# Editing an antibody against an Asp23/Gls24 family protein

The target was an Asp23/Gls24 family envelope stress response protein from Mycoplasmatota.

Target sequence: MNLVEIKEIIDNAISSIAGIVEITPLEAENNVDFENTGLIVKTNPKHEDLIDITIGLVIMNNISAKNIVEEIHQIVTYYLAQKSLSLGSLTIYIKGIK

Starting antibody Fv, numbered sequentially along each chain: VH: EVKLEESGGGLVQPGGSMKLSCVASGFTFSDYVMNWVRQSPEKGLEWVAEIMSKFSNYGTHYAESVKGRFTISRDDSKSSVYLQMNNLRPEDTGIYYCTRIKDRAFDYWGQGTLVTVSA VL: DIVLTQSPASLAVSLGQRATISCRASESLKDGYYNLLNWFQQKPGQPPKLLIYSASKLASGVPARFSGSGSGTDFSLNIHPMEEDDIAMYFCQQLREYPDTFGGGTKLEIK

The predicted pose of the binder on its target:
Amino acid sequence: MNLVEIKEIIDNAISSIAGIVEITPLEAENNVDFENTGLIVKTNPKHEDLIDITIGLVIMNNISAKNIVEEIHQIVTYYLAQKSLSLGSLTIYIKGIK
Amino acid sequence: EVKLEESGGGLVQPGGSMKLSCVASGFTFSDYVMNWVRQSPEKGLEWVAEIMSKFSNYGTHYAESVKGRFTISRDDSKSSVYLQMNNLRPEDTGIYYCTRIKDRAFDYWGQGTLVTVSA
Amino acid sequence: DIVLTQSPASLAVSLGQRATISCRASESLKDGYYNLLNWFQQKPGQPPKLLIYSASKLASGVPARFSGSGSGTDFSLNIHPMEEDDIAMYFCQQLREYPDTFGGGTKLEIK
């Protein structure tokens, strides 16, 4: 399994969601966002089939953050399942609203 | 059919060494995390060691009571997992099971091999 | 280390009735959306057999009269209706964090 491939799949899936303006760097959380991409993908330290995801987002004004989170959760879970993986934790930072 | 067969147990004196083997069949062995679990009347079921699959670069983990004395290893070409046990103690006595992880559970266990550490 | 406390240590249930076995964890077993608590059956001279994984999911080939429930720190295994084949020891296990730990077991008998 290649975490780079998973990161690309998730990035592409998120780009299809209406209401997301951009993925924005996690500089304040940047212990592990070495490329400042705003998307951190890690395997769970104990269970190699659990994928932990952290995302920094800027979303549109007057859009439901809850609906964005739920849509991300559904889409990411679907694509991980295609690789026989499961979503562990999903952490989303709303860094801005436009 | 998934099968796990342990071997290598027996009687050994304290301070001695022993190597356990577990041969797997019926699944793609290299894709699975493998574990050793032991059972004794005094301590019940006790996790011993884990070796991850090729996806986690074969990382290993040990119970504190066996760190530095036991080494888990695997040979994917032989579909086998091993437990090298050194400096054995009476409290290491028990039945040693080989088991695999699927869906975050020990879904198949071997029949076990008995290890007795006694003067 | 996460301690699992099973209760009762021994249980006798009449044929056709419900058996309920409890497992309490000293810390939450939740990891993301999963409760990493498993249940095993063990008969004399045999290895443990997986019954329930992730607190409530039935393992392949296990009869539907077995069920699991609970979340966080409190979990239960239910057997209904109780059958003669269910006489065994039952163990809970957590895989949330190292070291993996097991409950002390519950002996289930027919009354």

Every structure and binding effect described here was computed, not measured.

## Around the target's Asn44–Asp49 loop

With heavy-chain S56N + light-chain Y33D, recognition of the target was predicted to deteriorate sharply from the starting design, the first incumbent. Ser56, in CDR-H2, had hydrogen-bonded to target Glu48, while Tyr33, in CDR-L1, had rested against the target's helical His73. The variant had no reliable placement, so neither the longer amide nor the lost ring could be singled out.

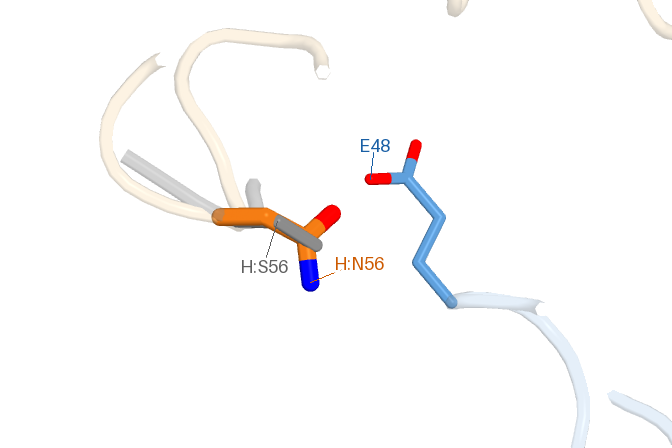
Heavy-chain S56N near Glu48, overlaid on the incumbent's pose, with the old side chain gray, the new one orange and target residues blue. These views use one predicted model apiece and draw its polar contacts as dashes; only those that persist from model to model count as bonds in the text.

When heavy-chain S56Y + light-chain D31E was introduced, the computed verdict for binding was severe impairment. Ser56 and CDR-L1's Asp31 had hydrogen-bonded to target Glu48 and Asn44, respectively. Both replacements were larger and may have fitted poorly, but the complex was too uncertain to tell.

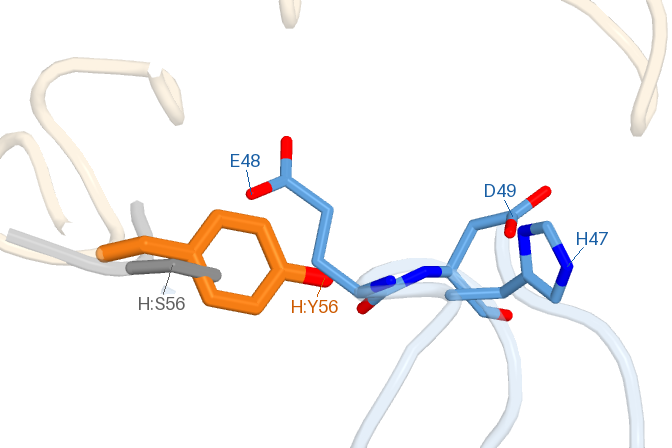
Heavy-chain S56Y near target His47, Glu48 and Asp49, overlaid on the incumbent's pose.

What light-chain Y34Q + R96Y did to predicted binding was weaken it greatly. Tyr34, in CDR-L1, had leaned on target Leu50 and Ser86, whereas Arg96, in CDR-L3, had only grazed target Lys46. Glutamine is a poor nonpolar partner for leucine, though without a dependable structure either edit could have been responsible.

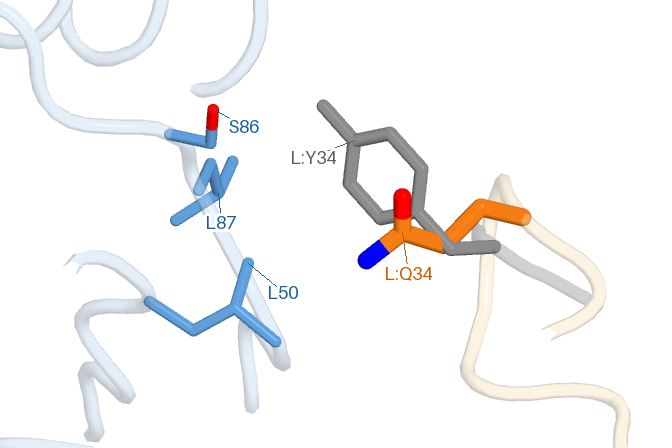
Light-chain Y34Q near target Leu50, Ser86 and Leu87, overlaid on the incumbent's pose.

Heavy-chain S56D + light-chain L36E made expected recognition far poorer and left the binding geometry unresolved. The step put an acid where Ser56 had bonded to target Glu48, and another at CDR-L1's Leu36, which had brushed target His47. Repulsion from this acidic stretch of the loop was a plausible cause.

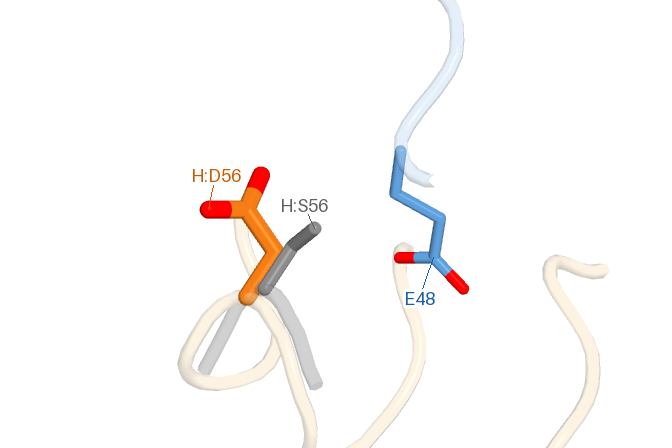
Heavy-chain S56D near target Glu48, overlaid on the incumbent's pose.

## CDR-H3 and the light-chain loops

For heavy-chain R104K alone, the modelled verdict was a large impairment. Arg104, in CDR-H3, had formed a salt bridge with target Asp49 while lying against His47 and Leu50. Lysine kept the charge, yet no trustworthy complex emerged. This suggested that arginine's flat guanidinium group, which can both pack and donate several hydrogen bonds, mattered too.

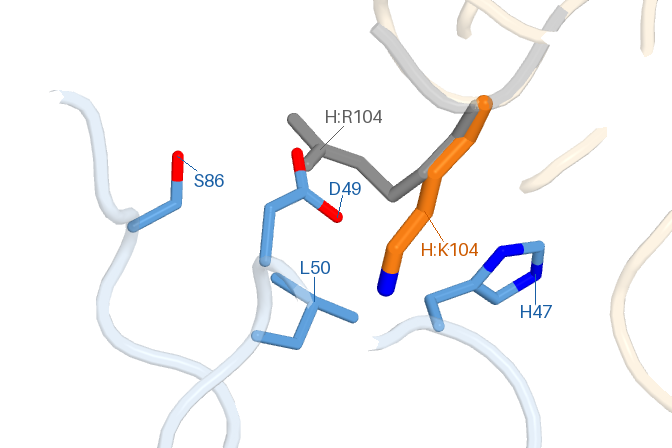
Heavy-chain R104K near target His47, Asp49, Leu50 and Ser86, overlaid on the incumbent's pose.

Light-chain Y33R + L95V greatly weakened predicted binding. Tyr33 had touched target His73, and Leu95, in CDR-L3, had met target His47 through both packing and a backbone hydrogen bond. Trading a ring for a charge and shortening the leucine could each have cost packing, but the new contacts could not be established.

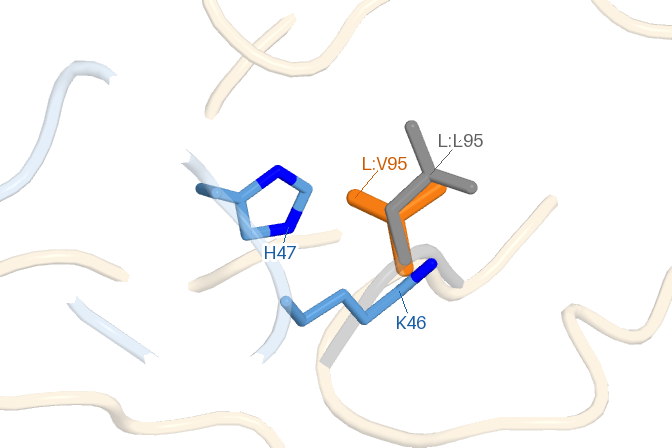
Light-chain L95V near target Lys46 and His47, overlaid on the incumbent's pose.

With heavy-chain D31I + light-chain Y34F, recognition was again expected to fall steeply, and no firm pose appeared. Asp31, in CDR-H1, had hardly reached target Glu48, and phenylalanine preserved the ring Tyr34 had set against target Leu50 and Ser86. The old contacts did not explain so large a loss.

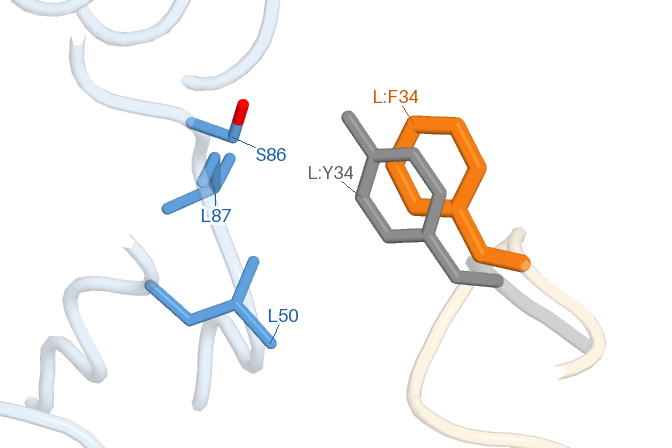
Light-chain Y34F near target Leu50, Ser86 and Leu87, overlaid on the incumbent's pose.

The computed verdict on heavy-chain R104Y + light-chain R96D was heavy impairment. Tyrosine could not replace Arg104's salt bridge to target Asp49, and aspartate reversed a charge at the fringe of target Lys46. The variant could not be placed convincingly, and the two effects remained entangled.

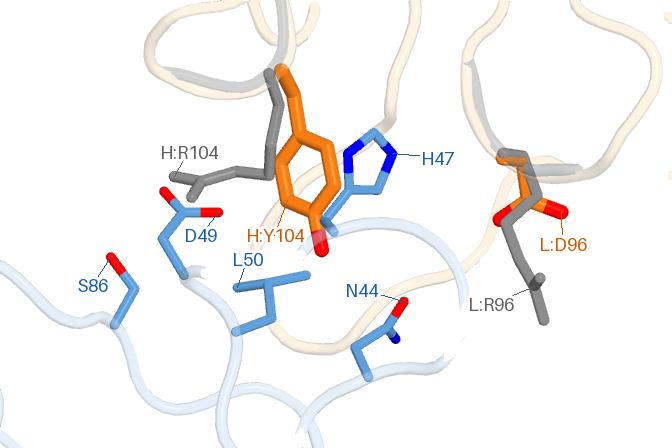
Heavy-chain R104Y + light-chain R96D with target Asn44, His47, Asp49, Leu50 and Ser86, overlaid on the incumbent's pose.

What heavy-chain R104M + light-chain L95D did to modelled binding was weaken it. Methionine offered length but no charge for target Asp49, while aspartate removed the leucine's nonpolar surface beside target His47. Either might have hurt, and the pose was again uncertain. The starting design remained the incumbent.

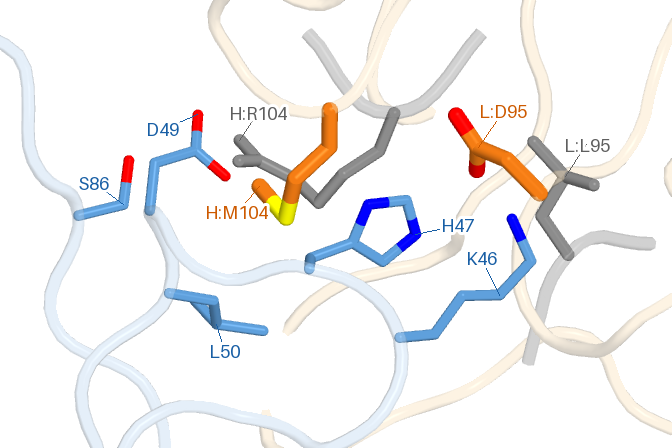
Heavy-chain R104M + light-chain L95D with target Lys46, His47, Asp49, Leu50 and Ser86.

## CDR-H2 and the Lys46–Glu48 stretch

With heavy-chain M52K, recognition was predicted to improve. Met52, in CDR-H2, had only skimmed target Lys46 and Glu48, whereas lysine hydrogen-bonded to the Lys46 backbone. A long side chain ending in a donor apparently suited this exposed loop. Heavy-chain Phe55 also gained contact with target Thr43 and Glu48, and light-chain Tyr33 with target Leu87. This variant became the incumbent.

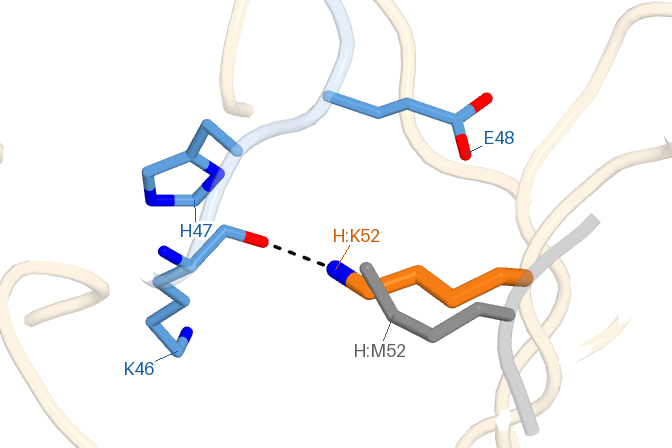
Heavy-chain M52K with target Lys46, His47 and Glu48.

When heavy-chain S53T + I101K was added, the computed verdict was improvement. Ser53 had hydrogen-bonded to target Glu48; threonine kept that bond and added packing and a backbone hydrogen bond. In CDR-H3, Ile101 had made no lasting contact, but lysine bonded to target His47. Among other gains, heavy-chain Phe55 reached target Asn2, and light-chain Glu97 formed a backbone hydrogen bond with target Lys46. Either edit could have helped, and both were carried forward.

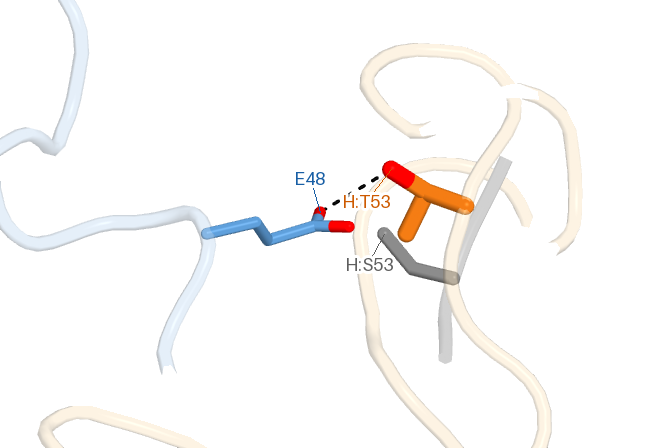
Heavy-chain S53T with target Glu48.

Heavy-chain T53S + light-chain Y34L weakened predicted binding. Serine retained a hydrogen bond to target Glu48 but gave up threonine's extra contacts, and leucine still touched target Leu50 but, unlike Tyr34, missed Ser86. Heavy-chain Phe55 also lost target Asn2 and Ile6, and heavy-chain Arg104 stopped packing against target Asp49. The smaller side chains seemed to loosen the fit, and the incumbent stayed.

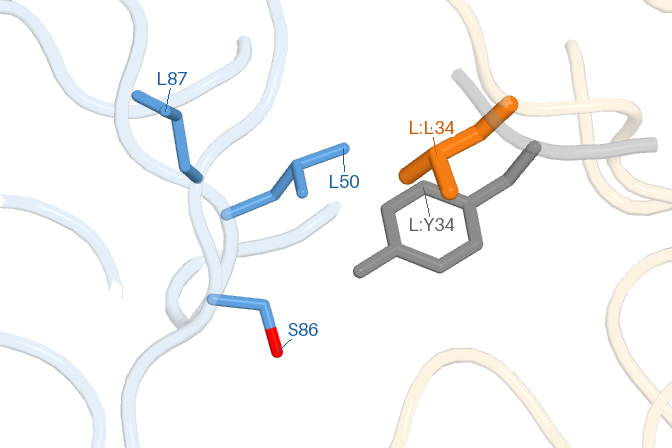
Light-chain Y34L with target Leu50, Ser86 and Leu87.

With heavy-chain S56T + light-chain L36M, expected recognition improved. Threonine preserved Ser56's hydrogen bond to target Glu48 while nestling against Thr43 and Glu48. Unlike asparagine, tyrosine or aspartate, it kept the hydroxyl close to the backbone, which may be what this site needed. Flexible methionine settled against target His47, which Leu36 had only brushed. Heavy-chain Phe55 lost target Ile6, and heavy-chain Arg104 lost a hydrogen bond to target Ser86, but the pair entered the incumbent and shared the credit.

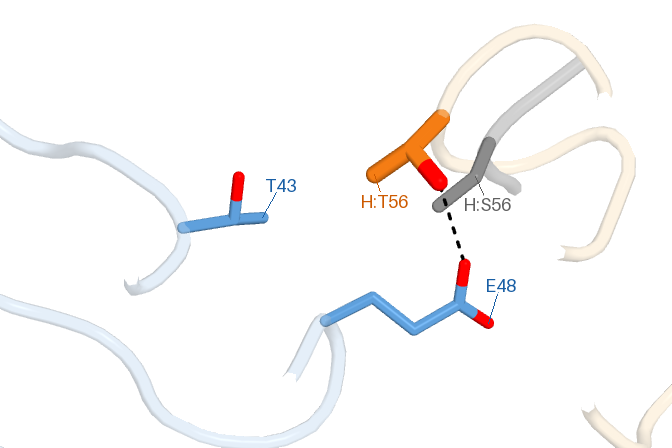
Heavy-chain S56T with target Thr43 and Glu48.

## The light-chain edge

For light-chain R96D alone, the modelled verdict was severe impairment, with no credible pose. Arg96's faint contact with target Lys46 did not explain this; perhaps it supported CDR-L3's shape or the overall charge balance. The result also meant that the earlier loss with heavy-chain R104Y could not be pinned on that tyrosine.

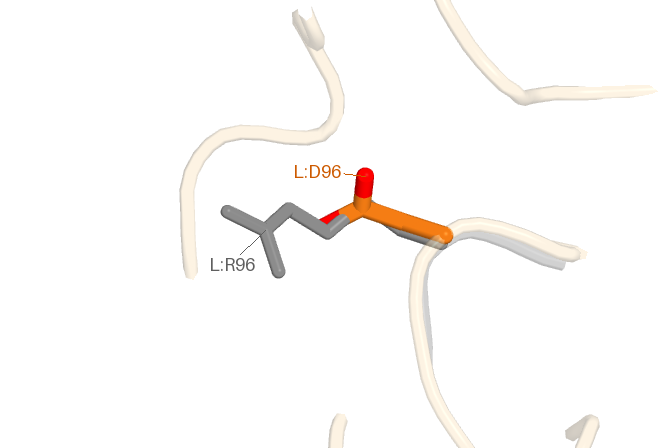
Light-chain R96D overlaid on the incumbent's pose, with no target residue close enough to be drawn.

What light-chain D31E did to predicted binding was leave it about as it was. Glutamate kept aspartate's hydrogen bond to target Asn44, although light-chain Tyr33 lost packing with target Leu87 and Gly88, and light-chain Leu95 with target His47. This tolerance cast suspicion on heavy-chain S56Y in their earlier pairing, albeit in a different background. The incumbent kept Asp31.

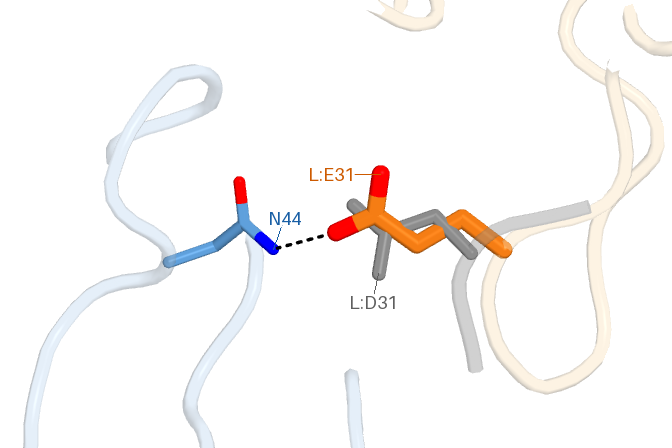
Light-chain D31E with target Asn44.

## The whole interface

The best design carried heavy-chain M52K + S53T + S56T + I101K and light-chain L36M. It was predicted to bind far better than the start, with moderate confidence in its interface.

Final sequence: VH: EVKLEESGGGLVQPGGSMKLSCVASGFTFSDYVMNWVRQSPEKGLEWVAEIKTKFTNYGTHYAESVKGRFTISRDDSKSSVYLQMNNLRPEDTGIYYCTRKKDRAFDYWGQGTLVTVSA VL: DIVLTQSPASLAVSLGQRATISCRASESLKDGYYNMLNWFQQKPGQPPKLLIYSASKLASGVPARFSGSGSGTDFSLNIHPMEEDDIAMYFCQQLREYPDTFGGGTKLEIK

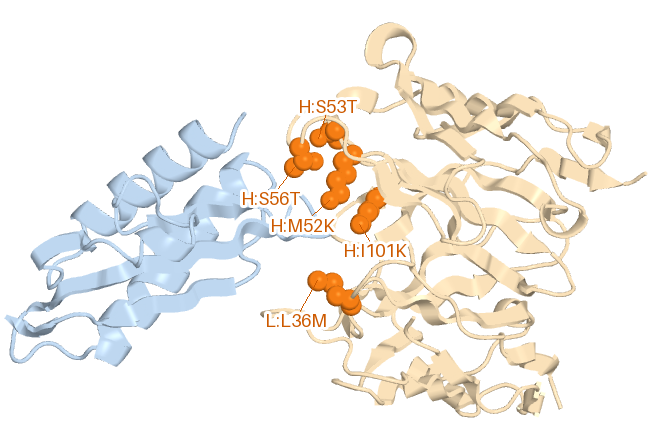
The final complex, with the target pale blue, the binder pale orange and side chains that differ from the start as orange spheres.

The predictions favored a close grip on the target's Asn44–Asp49 loop. In the heavy chain, that meant lysine donors at 52 and 101 for the target's Pro45–Lys46 backbone and His47, threonines at 53 and 56 to bond and pack with Glu48, and arginine at 104 for Asp49. Heavy-chain Phe55 covered the target's N-terminus, Thr43 and Ile51.

In the light chain, the favored design kept tyrosines at 33 and 34 against target His73, Leu87–Ser89 and Leu50. It set nonpolar Met36 and Leu95 against target His47, with Tyr98 and Asp100 meeting target Lys46. Either acid served at light-chain 31, facing target Asn44.

The clearest things to avoid were lysine at heavy-chain 104 and aspartate at light-chain 96, each predicted to be very costly on its own. Bulky or acidic residues at heavy-chain 56, and replacements for light-chain Tyr33, Tyr34 or Leu95, also looked unfavorable, though they were only tried in pairs.